The target is a DUF6894 domain-containing protein from an unclassified Rhizobium.

Target sequence: MPRYFFDLHRVDSELFDDEGTEFGKPDDAVIEAEVAILEFFVESFKMSKEFDLVGIRICDAAGVLVREVSSRDILANLISPEVISI

Starting nanobody, numbered sequentially along the chain: QVQLQESGGGLVQAGGSLRVSCAASGRLLDLIVMAWFRQAPGKEREFLAAMSLGGNTVYGDSVRGRFTISRDYAKNSVDLQLDGLRPEDTAVYYCAAGIPKGSIDEAGAYDYWGQGTQVTVSS

Structure prediction before any mutation:
């Protein structure tokens, strides 16, 4: 099965995934990234911390970008765009 | 409590169209992916389409080009537009939701299911 790498883009840093996770299809990896963003948001809220995850980049084993998943796209239905803008 | 309620099924002539809707309620973490499956008598449940919270869509091979999944955020519903219907599309159409525990196109990946709506296509 293909292996995908999930690099976290935060406001002031990046955390690179050096382990990766196997998925049968790119769309399955996209769903994992969406789940991760939502879980990160919930954890930040519970800990009373600023939510600073901009998005997740999904790359294949060759380092080729497969998808970018933005936090704004995931959270648009939870929070008014005017409330979550800068 | 997650609740999924399908509607919009019925009887339609071959070549016709129908729109089925899934009204959803529950925690957002329980509704990240919403999917449509169908089951004809004597057959296994077949994946039709899914839509993630972020708007990513996936279609089953047998319905690509004929069925369209969409979301109505104001009504909190996920709809499936069924075009070019044929007698072999006759089935109970099911809405499913969850965080997939496997592939998005596998019924076993979903924790929550509606009761189904019957679609019958006559020749």
């Amino acid at each position: 099965m293909p292996r995908y790498f999930f690099d976290l883009h935060r406001v002031d840093s990046e955390l690179f995934d050096d382990e990766g996770t196997e998925f049968g299809k790119p769309d399955d990896a996209v769903i994992e990234a969406e789940v991760a963003i939502l879980e990160f948001f919930v954890e930040s809220f519970k800990m009373s911390k600023e939510f600073d995850l901009v998005g997740i980049r999904i790359c294949d084993a060759a380092g080729v970008l497969v998808r970018e998943v933005s936090s704004r796209d995931i959270l648009a239905n939870l929070i008014s765009p005017e409330v979550i803008s800068i | 409590q997650v609740q999924l309620q399908e509607s919009g099924g019925g009887l339609v002539q071959a070549g016709g169209s129908l729109r089925v809707s899934c009204a959803a309620s529950g925690r957002l973490l329980d509704l990240i992916v919403m999917a449509w499956f169908r089951q004809a008598p004597g057959k296994e449940r077949e994946f039709l389409a899914a839509m993630s919270l972020g708007g990513n869509t996936v279609y089953g091979d047998s319905v690509r080009g004929r069925f369209t999944i969409s979301r109505d955020y104001a009504k909190n519903s996920v709809d499936l537009q069924l075009d070019g219907l044929r007698p072999e599309d006759t089935a109970v159409y099911y809405c499913a939701a969850g965080i997939p525990k496997g592939s998005i196109d596998e019924a076993g990946a979903y924790d929550y299911w509606g009761q189904g709506t019957q679609v019958t296509v006559s020749s």

Every structure and binding outcome I describe is computed, and none is measured.

## Mutant 1: L28I/S52R/S103A

With L28I/S52R/S103A in place, the binder is predicted to bind worse than the starting design. Beforehand, its Leu28 in CDR1 rests against target Leu38 and Leu78, while Ser52 in CDR2 and Ser103 in CDR3 hydrogen-bond to target Glu34 and Asp28, respectively. The mutant has no reliable pose. I suspect arginine is too large for the space at 52, but I cannot separate the swaps.

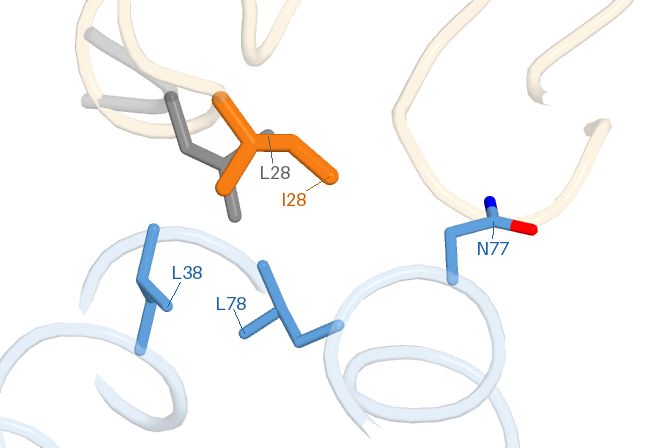
L28I is overlaid on the earlier pose, with the old side chain gray, the new one orange, and target Leu38, Asn77 and Leu78 blue. In every panel, a dashed line is a polar contact in that particular model; the text follows the consensus of the predictions, so the two can differ.

## Mutant 2: L28G/G54L/P100R

If I have to sum up the prediction for L28G/G54L/P100R in a word, it's worse. In the starting binder, Gly54 in CDR2 bonds through its backbone to target Glu34, and Pro100 in CDR3 grazes target Ile31. The swaps remove a hydrophobic side chain at 28 and add bulk at the other sites. Any of these could hurt, and no trustworthy pose emerges to tell us which.

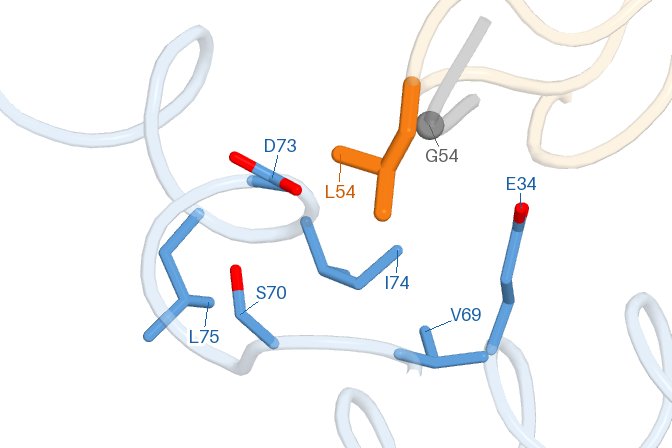
G54L is placed on the earlier pose near target Glu34, Ser70 and Ile74.

## Mutant 3: G54K

Grafting G54K alone onto the running best, still the starting design, loosens its predicted grip. The mutant cannot be placed with confidence, so my explanation is an inference. Glycine fits tight spaces and unusual turns, and a lysine may keep this backbone from reaching target Glu34, however attractive the opposite charges look.

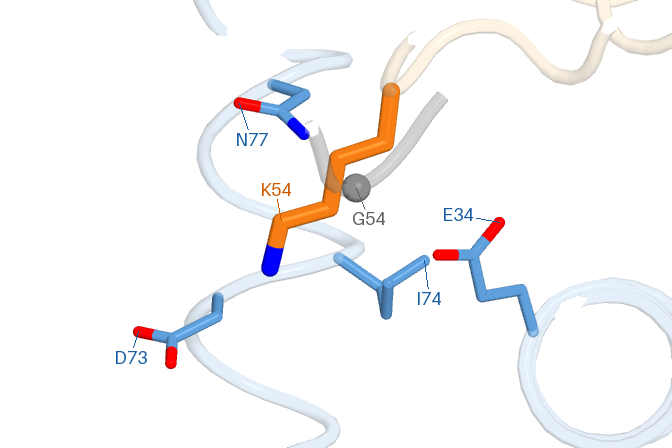
G54K appears with target Glu34, Asp73, Ile74 and Asn77.

## Mutant 4: L29F

After L29F, predicted binding improves greatly. The binder's Leu29 in CDR1 contacts only target Leu38, whereas phenylalanine reaches Glu39 and Val42 as well. Binder Leu53 also gains contact with target Ile74. The broad ring probably covers more of the hydrophobic helix surface formed by Leu38 and Val42. This mutant becomes the running best.

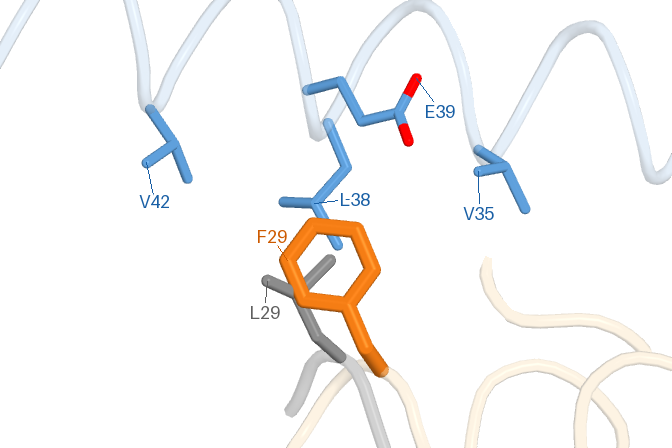
L29F is shown beside target Val35, Leu38, Glu39 and Val42.

## Mutant 5: V58F/I104L/D111A

The V58F/I104L/D111A mutant is expected to bind more strongly than the running best. At binder position 58, phenylalanine keeps valine's contact with target Asp27 and adds Ile31. At 104, leucine retains the contact with target Ile31 and the backbone bond to Asp28, and adds Asp27. Position 111 makes no lasting contact either way.

Elsewhere, binder Asn56 switches its hydrogen bond from target Asp27 to Glu34, and binder Leu53 lets go of target Ile74. Fuller packing around Asp27 and Ile31 may explain the gain, though no single swap can claim it. We carry all three forward.

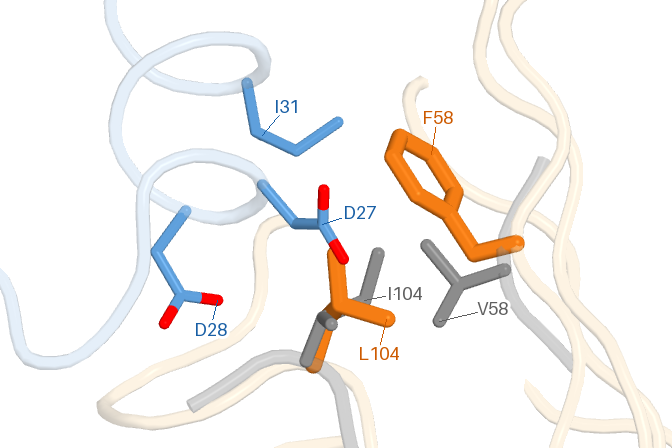
I104L and V58F are drawn with target Asp27, Asp28 and Ile31.

## Mutant 6: L53Q/G102A/L104D

With L53Q/G102A/L104D, the binder is modelled to bind far worse, and its pose is uncertain. In the running best, Leu53 lies against target Leu78 and makes backbone bonds to Glu34 and Asn77, while binder Gly102 brushes target Asp28. Both leucines give way to polar residues, and an aspartate at 104 would plausibly be repelled by target Asp27 and Asp28.

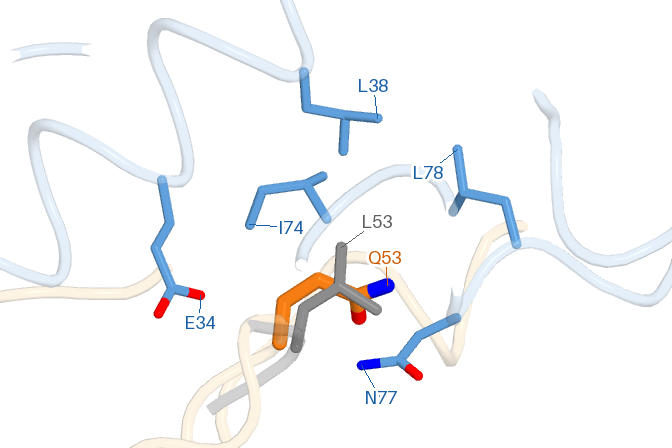
L53Q is superimposed on the earlier pose among target Glu34, Ile74, Asn77 and Leu78.

## Mutant 7: L28T

In a word, the prediction for L28T is neutral. Threonine gives up leucine's packing against target Leu38 and only skims Leu78. Meanwhile, binder Phe29 picks up target Leu78 and binder Leu53 regains target Ile74, although binder Ile99 loses target Val35. These exchanges may roughly cancel. The running best keeps Leu28.

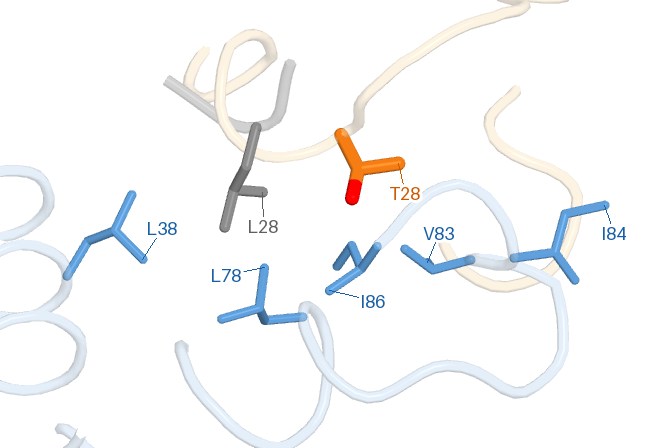
L28T is shown with target Leu38, Leu78 and Val83.

## Mutant 8: F29H/P100M/S103K

Putting F29H/P100M/S103K into the running best sharply loosens its predicted grip. The binder adopts a different pose. Its residue 29 leaves target Leu38, Glu39 and Val42 and merely grazes Arg10 and Phe40, while its residue 103 loses a light touch on target Asp28. Binder Met100 now sits against target Phe6, Phe23, Glu32, Ala33 and Ala36. That new patch apparently cannot make up for abandoning the original arrangement.

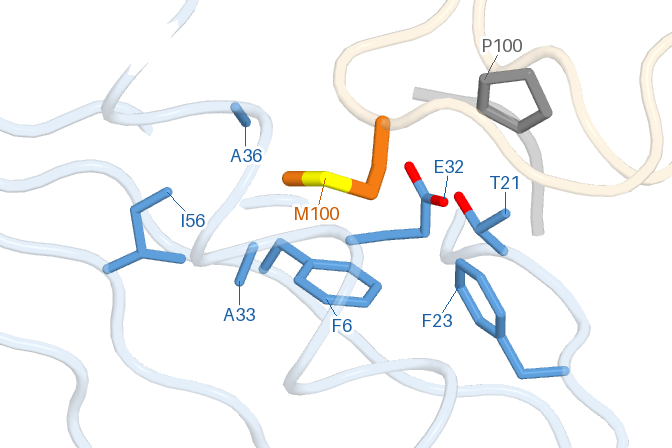
P100M appears near target Phe6, Phe23, Glu32 and Ala36, with the old binder laid onto the new pose.

## Mutant 9: I32L/G102T/D105E

Computed binding deteriorates badly after I32L/G102T/D105E. The swapped CDR3 sites behave much as before: 102 still brushes target Asp28, and 105 keeps its salt bridge to target Lys25. In CDR1, however, Leu32 loses isoleucine's contact with target Leu38. The pose shifts, taking binder Phe29 off target Leu38 and Val42, and binder Leu28 off target Leu78. Binder Leu31 and Phe58 do reach target Leu78 and Val30, respectively. Altered branching at 32 may unsettle CDR1, but that swap is not tested alone.

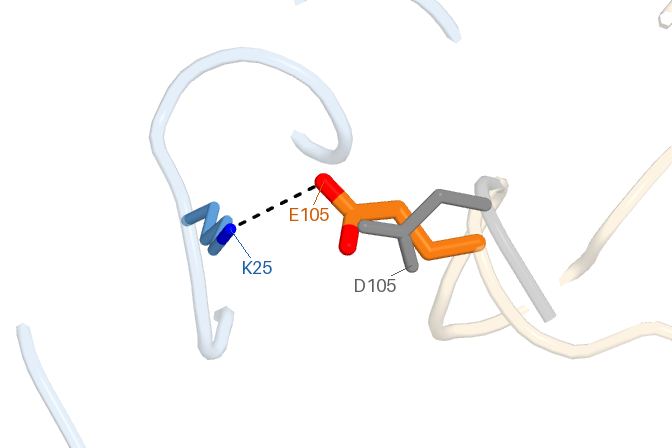
D105E is drawn next to target Lys25.

## Mutant 10: L53K/G54K/D105N

The L53K/G54K/D105N mutant is predicted to bind far less strongly than the running best. No dependable pose is found. It repeats G54K, already unfavorable alone, puts a charge where binder Leu53 meets target Leu78, and removes the charge that pairs with target Lys25. Adding lysines near Glu34 again brings no evident reward.

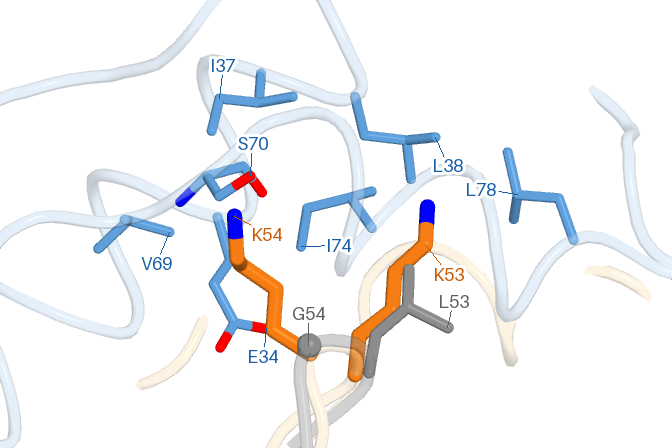
L53K and G54K are overlaid on the earlier pose near target Glu34, Ile74 and Leu78.

## Mutant 11: S52A

With just S52A in place, the binder is expected to bind far worse. Its Ser52 hydrogen-bonds to target Glu34, whereas alanine makes only glancing contact with Ile31 and Glu34. The swap removes nothing but a hydroxyl, so I infer that this bond matters a great deal, perhaps because a carboxylate covered by the binder needs polar partners in place of water.

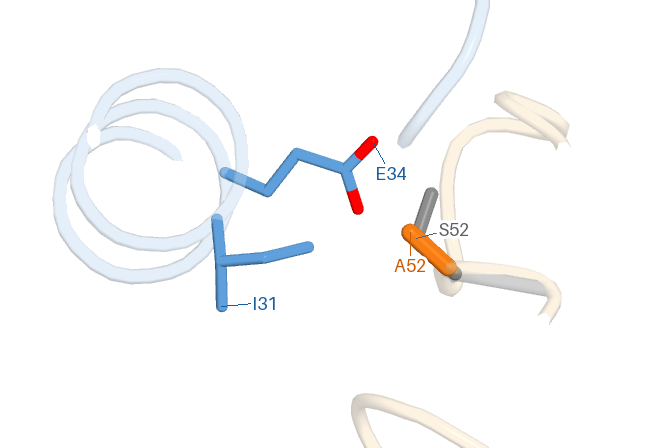
S52A is shown beside target Ile31 and Glu34.

## Mutant 12: L28Y/S52R/L53F

My short summary of the prediction for L28Y/S52R/L53F is much worse. Aromatic rings replace two binder leucines that touch target Leu78, and arginine replaces the serine bonded to target Glu34. Without a credible pose, I cannot describe new contacts. Arginine can pair with glutamate in principle, but the result fits a need for something small at 52.

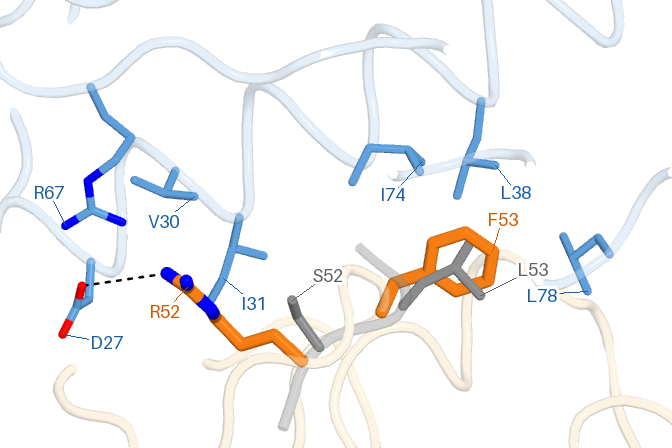
L53F and S52R appear with target Val30, Ile31, Ile74 and Leu78.

## Mutant 13: F29K

Introducing F29K weakens the running best's modelled hold on the target. The binder's phenylalanine covers target Leu38, Glu39 and Val42, while lysine finds no stable partner, even in Glu39. Binder Leu53 gains target Ile74, but that does not compensate. Position 29 seems to reward hydrophobic surface more than positive charge.

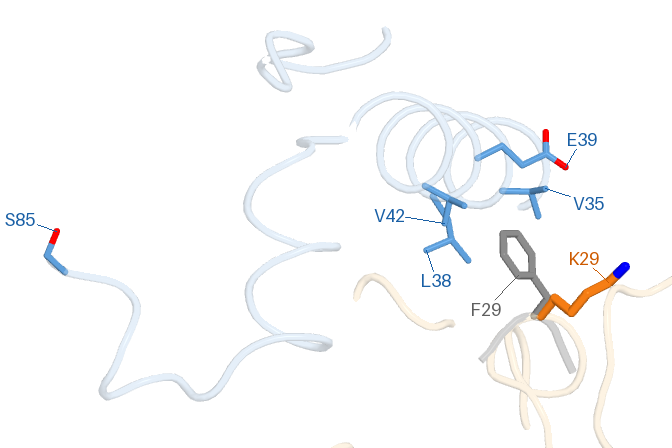
F29K is drawn with target Leu38, Glu39 and Val42.

## Mutant 14: L104Y

Predicted binding remains comparable after L104Y. Like leucine, tyrosine lies against target Asp27 and Ile31 and bonds through its backbone to Asp28. Binder Leu53 gains target Ile74, and binder Asn56 loses target Val30. There seems to be room for a ring at 104 but little benefit, so Leu104 stays.

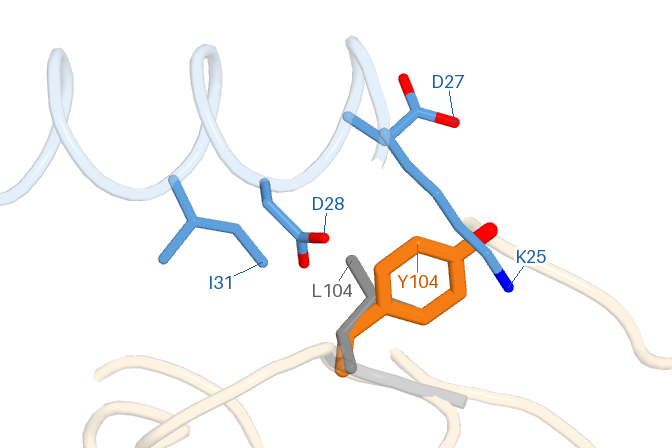
L104Y is shown among target Lys25, Asp27, Asp28 and Ile31.

## Mutant 15: S52D/N56T/G102Y

The S52D/N56T/G102Y mutant is computed to bind much more weakly than the running best. Beforehand, binder Ser52 and Asn56 both hydrogen-bond to target Glu34, and Asn56 also touches target Val30. Afterward, the pose is unresolved. Aspartate at 52 could repel Glu34, threonine at 56 might not reach it, and tyrosine at 102 could crowd target Asp28.

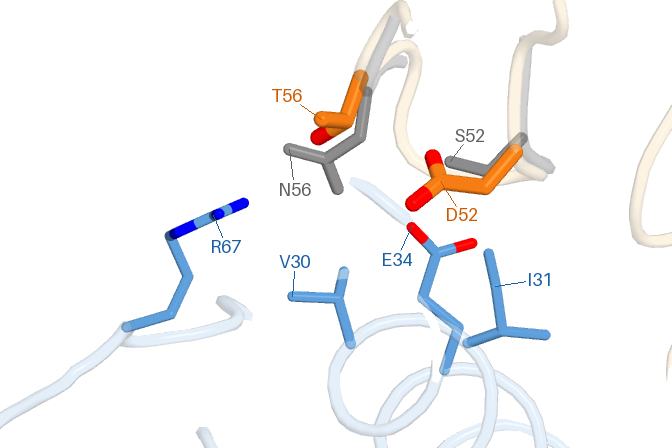
N56T and S52D are set on the earlier pose near target Val30, Glu34 and Arg67.

## Mutant 16: L28T/D30N/D105Y

With L28T/D30N/D105Y, the binder is predicted to bind better. Its Tyr105 trades the salt bridge with target Lys25 for packing against Lys25 and Asp27, plus a hydrogen bond to Asp27. Binder Thr28 loses leucine's contacts, and position 30, previously without a steady partner, now brushes target Leu38. Binder Ile32, Leu53 and Pro100 gain packing against target Glu34, Ile74 and Ile31, respectively, while binder Asn56 loses target Val30.

Since L28T alone is neutral, the tyrosine is a tempting explanation, but shedding two negative charges near an acidic surface may also help. This mutant becomes the running best.

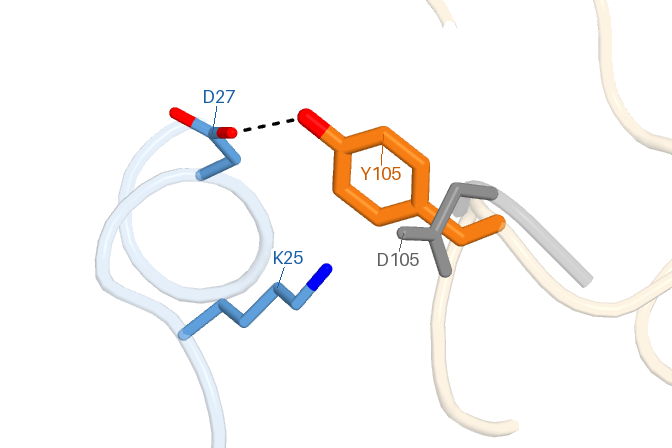
D105Y appears beside target Lys25 and Asp27.

## Mutant 17: L53F/F58P/S103N

Summed up briefly, the prediction for L53F/F58P/S103N is far worse. In the running best, Leu53 nestles against target Ile74 and Asn77, Phe58 covers target Asp27 and Ile31, and Ser103 hydrogen-bonds to target Asp28. The mutant yields no convincing pose. Proline removes the aromatic ring at 58 and may distort the backbone, though either other swap could contribute.

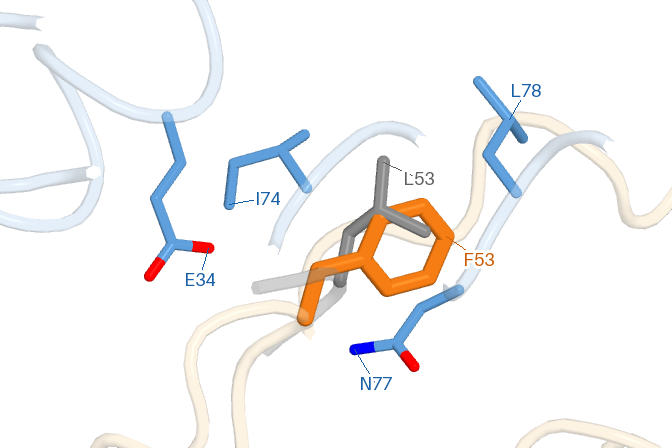
L53F is drawn with target Glu34, Ile74, Asn77 and Leu78.

## What the predictions favor

The overall best is mutant 16, which differs from the start by L28T/L29F/D30N/V58F/I104L/D105Y/D111A. It is predicted to bind far better than the starting design, with a confidently modelled interface.

Its sequence: QVQLQESGGGLVQAGGSLRVSCAASGRTFNLIVMAWFRQAPGKEREFLAAMSLGGNTFYGDSVRGRFTISRDYAKNSVDLQLDGLRPEDTAVYYCAAGIPKGSLYEAGAYAYWGQGTQVTVSS

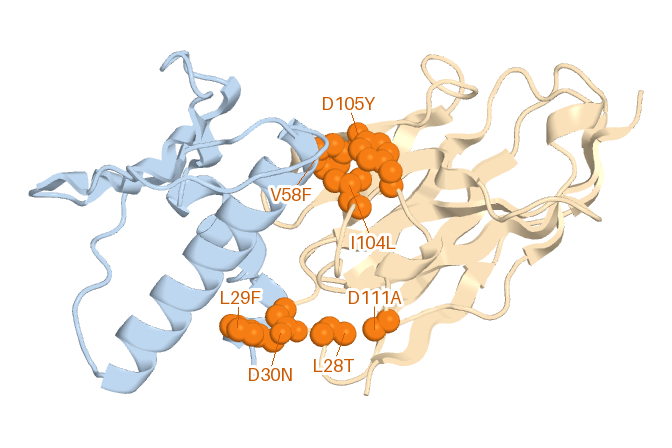
The whole final complex shows the target in pale blue, the binder in pale orange, and side chains that differ from the start as orange spheres.

The predictions favor a compact CDR2 that offers hydrogen bonds to target Glu34, through the Ser52 hydroxyl, Asn56, and the backbones of Leu53 and Gly54. Single swaps support keeping serine at 52 and glycine at 54.

In CDR1, they favor a broad hydrophobic side chain at 29, with phenylalanine covering target Leu38, Val42 and Leu78, and binder Ile32 packing alongside. Position 28 tolerates threonine.

Around target Lys25, Asp27, Asp28 and Ile31, they favor hydrophobic or aromatic packing backed by hydrogen bonds: binder Phe58, Ser103, leucine or tyrosine at 104, and Tyr105. That evidence comes mostly from combined swaps.

They argue against lysine at binder position 29 or 54 and against losing the hydroxyl at 52. More tentatively, they discourage replacing Leu53, crowding the CDR2 turn, or setting new acidic side chains against the target's own.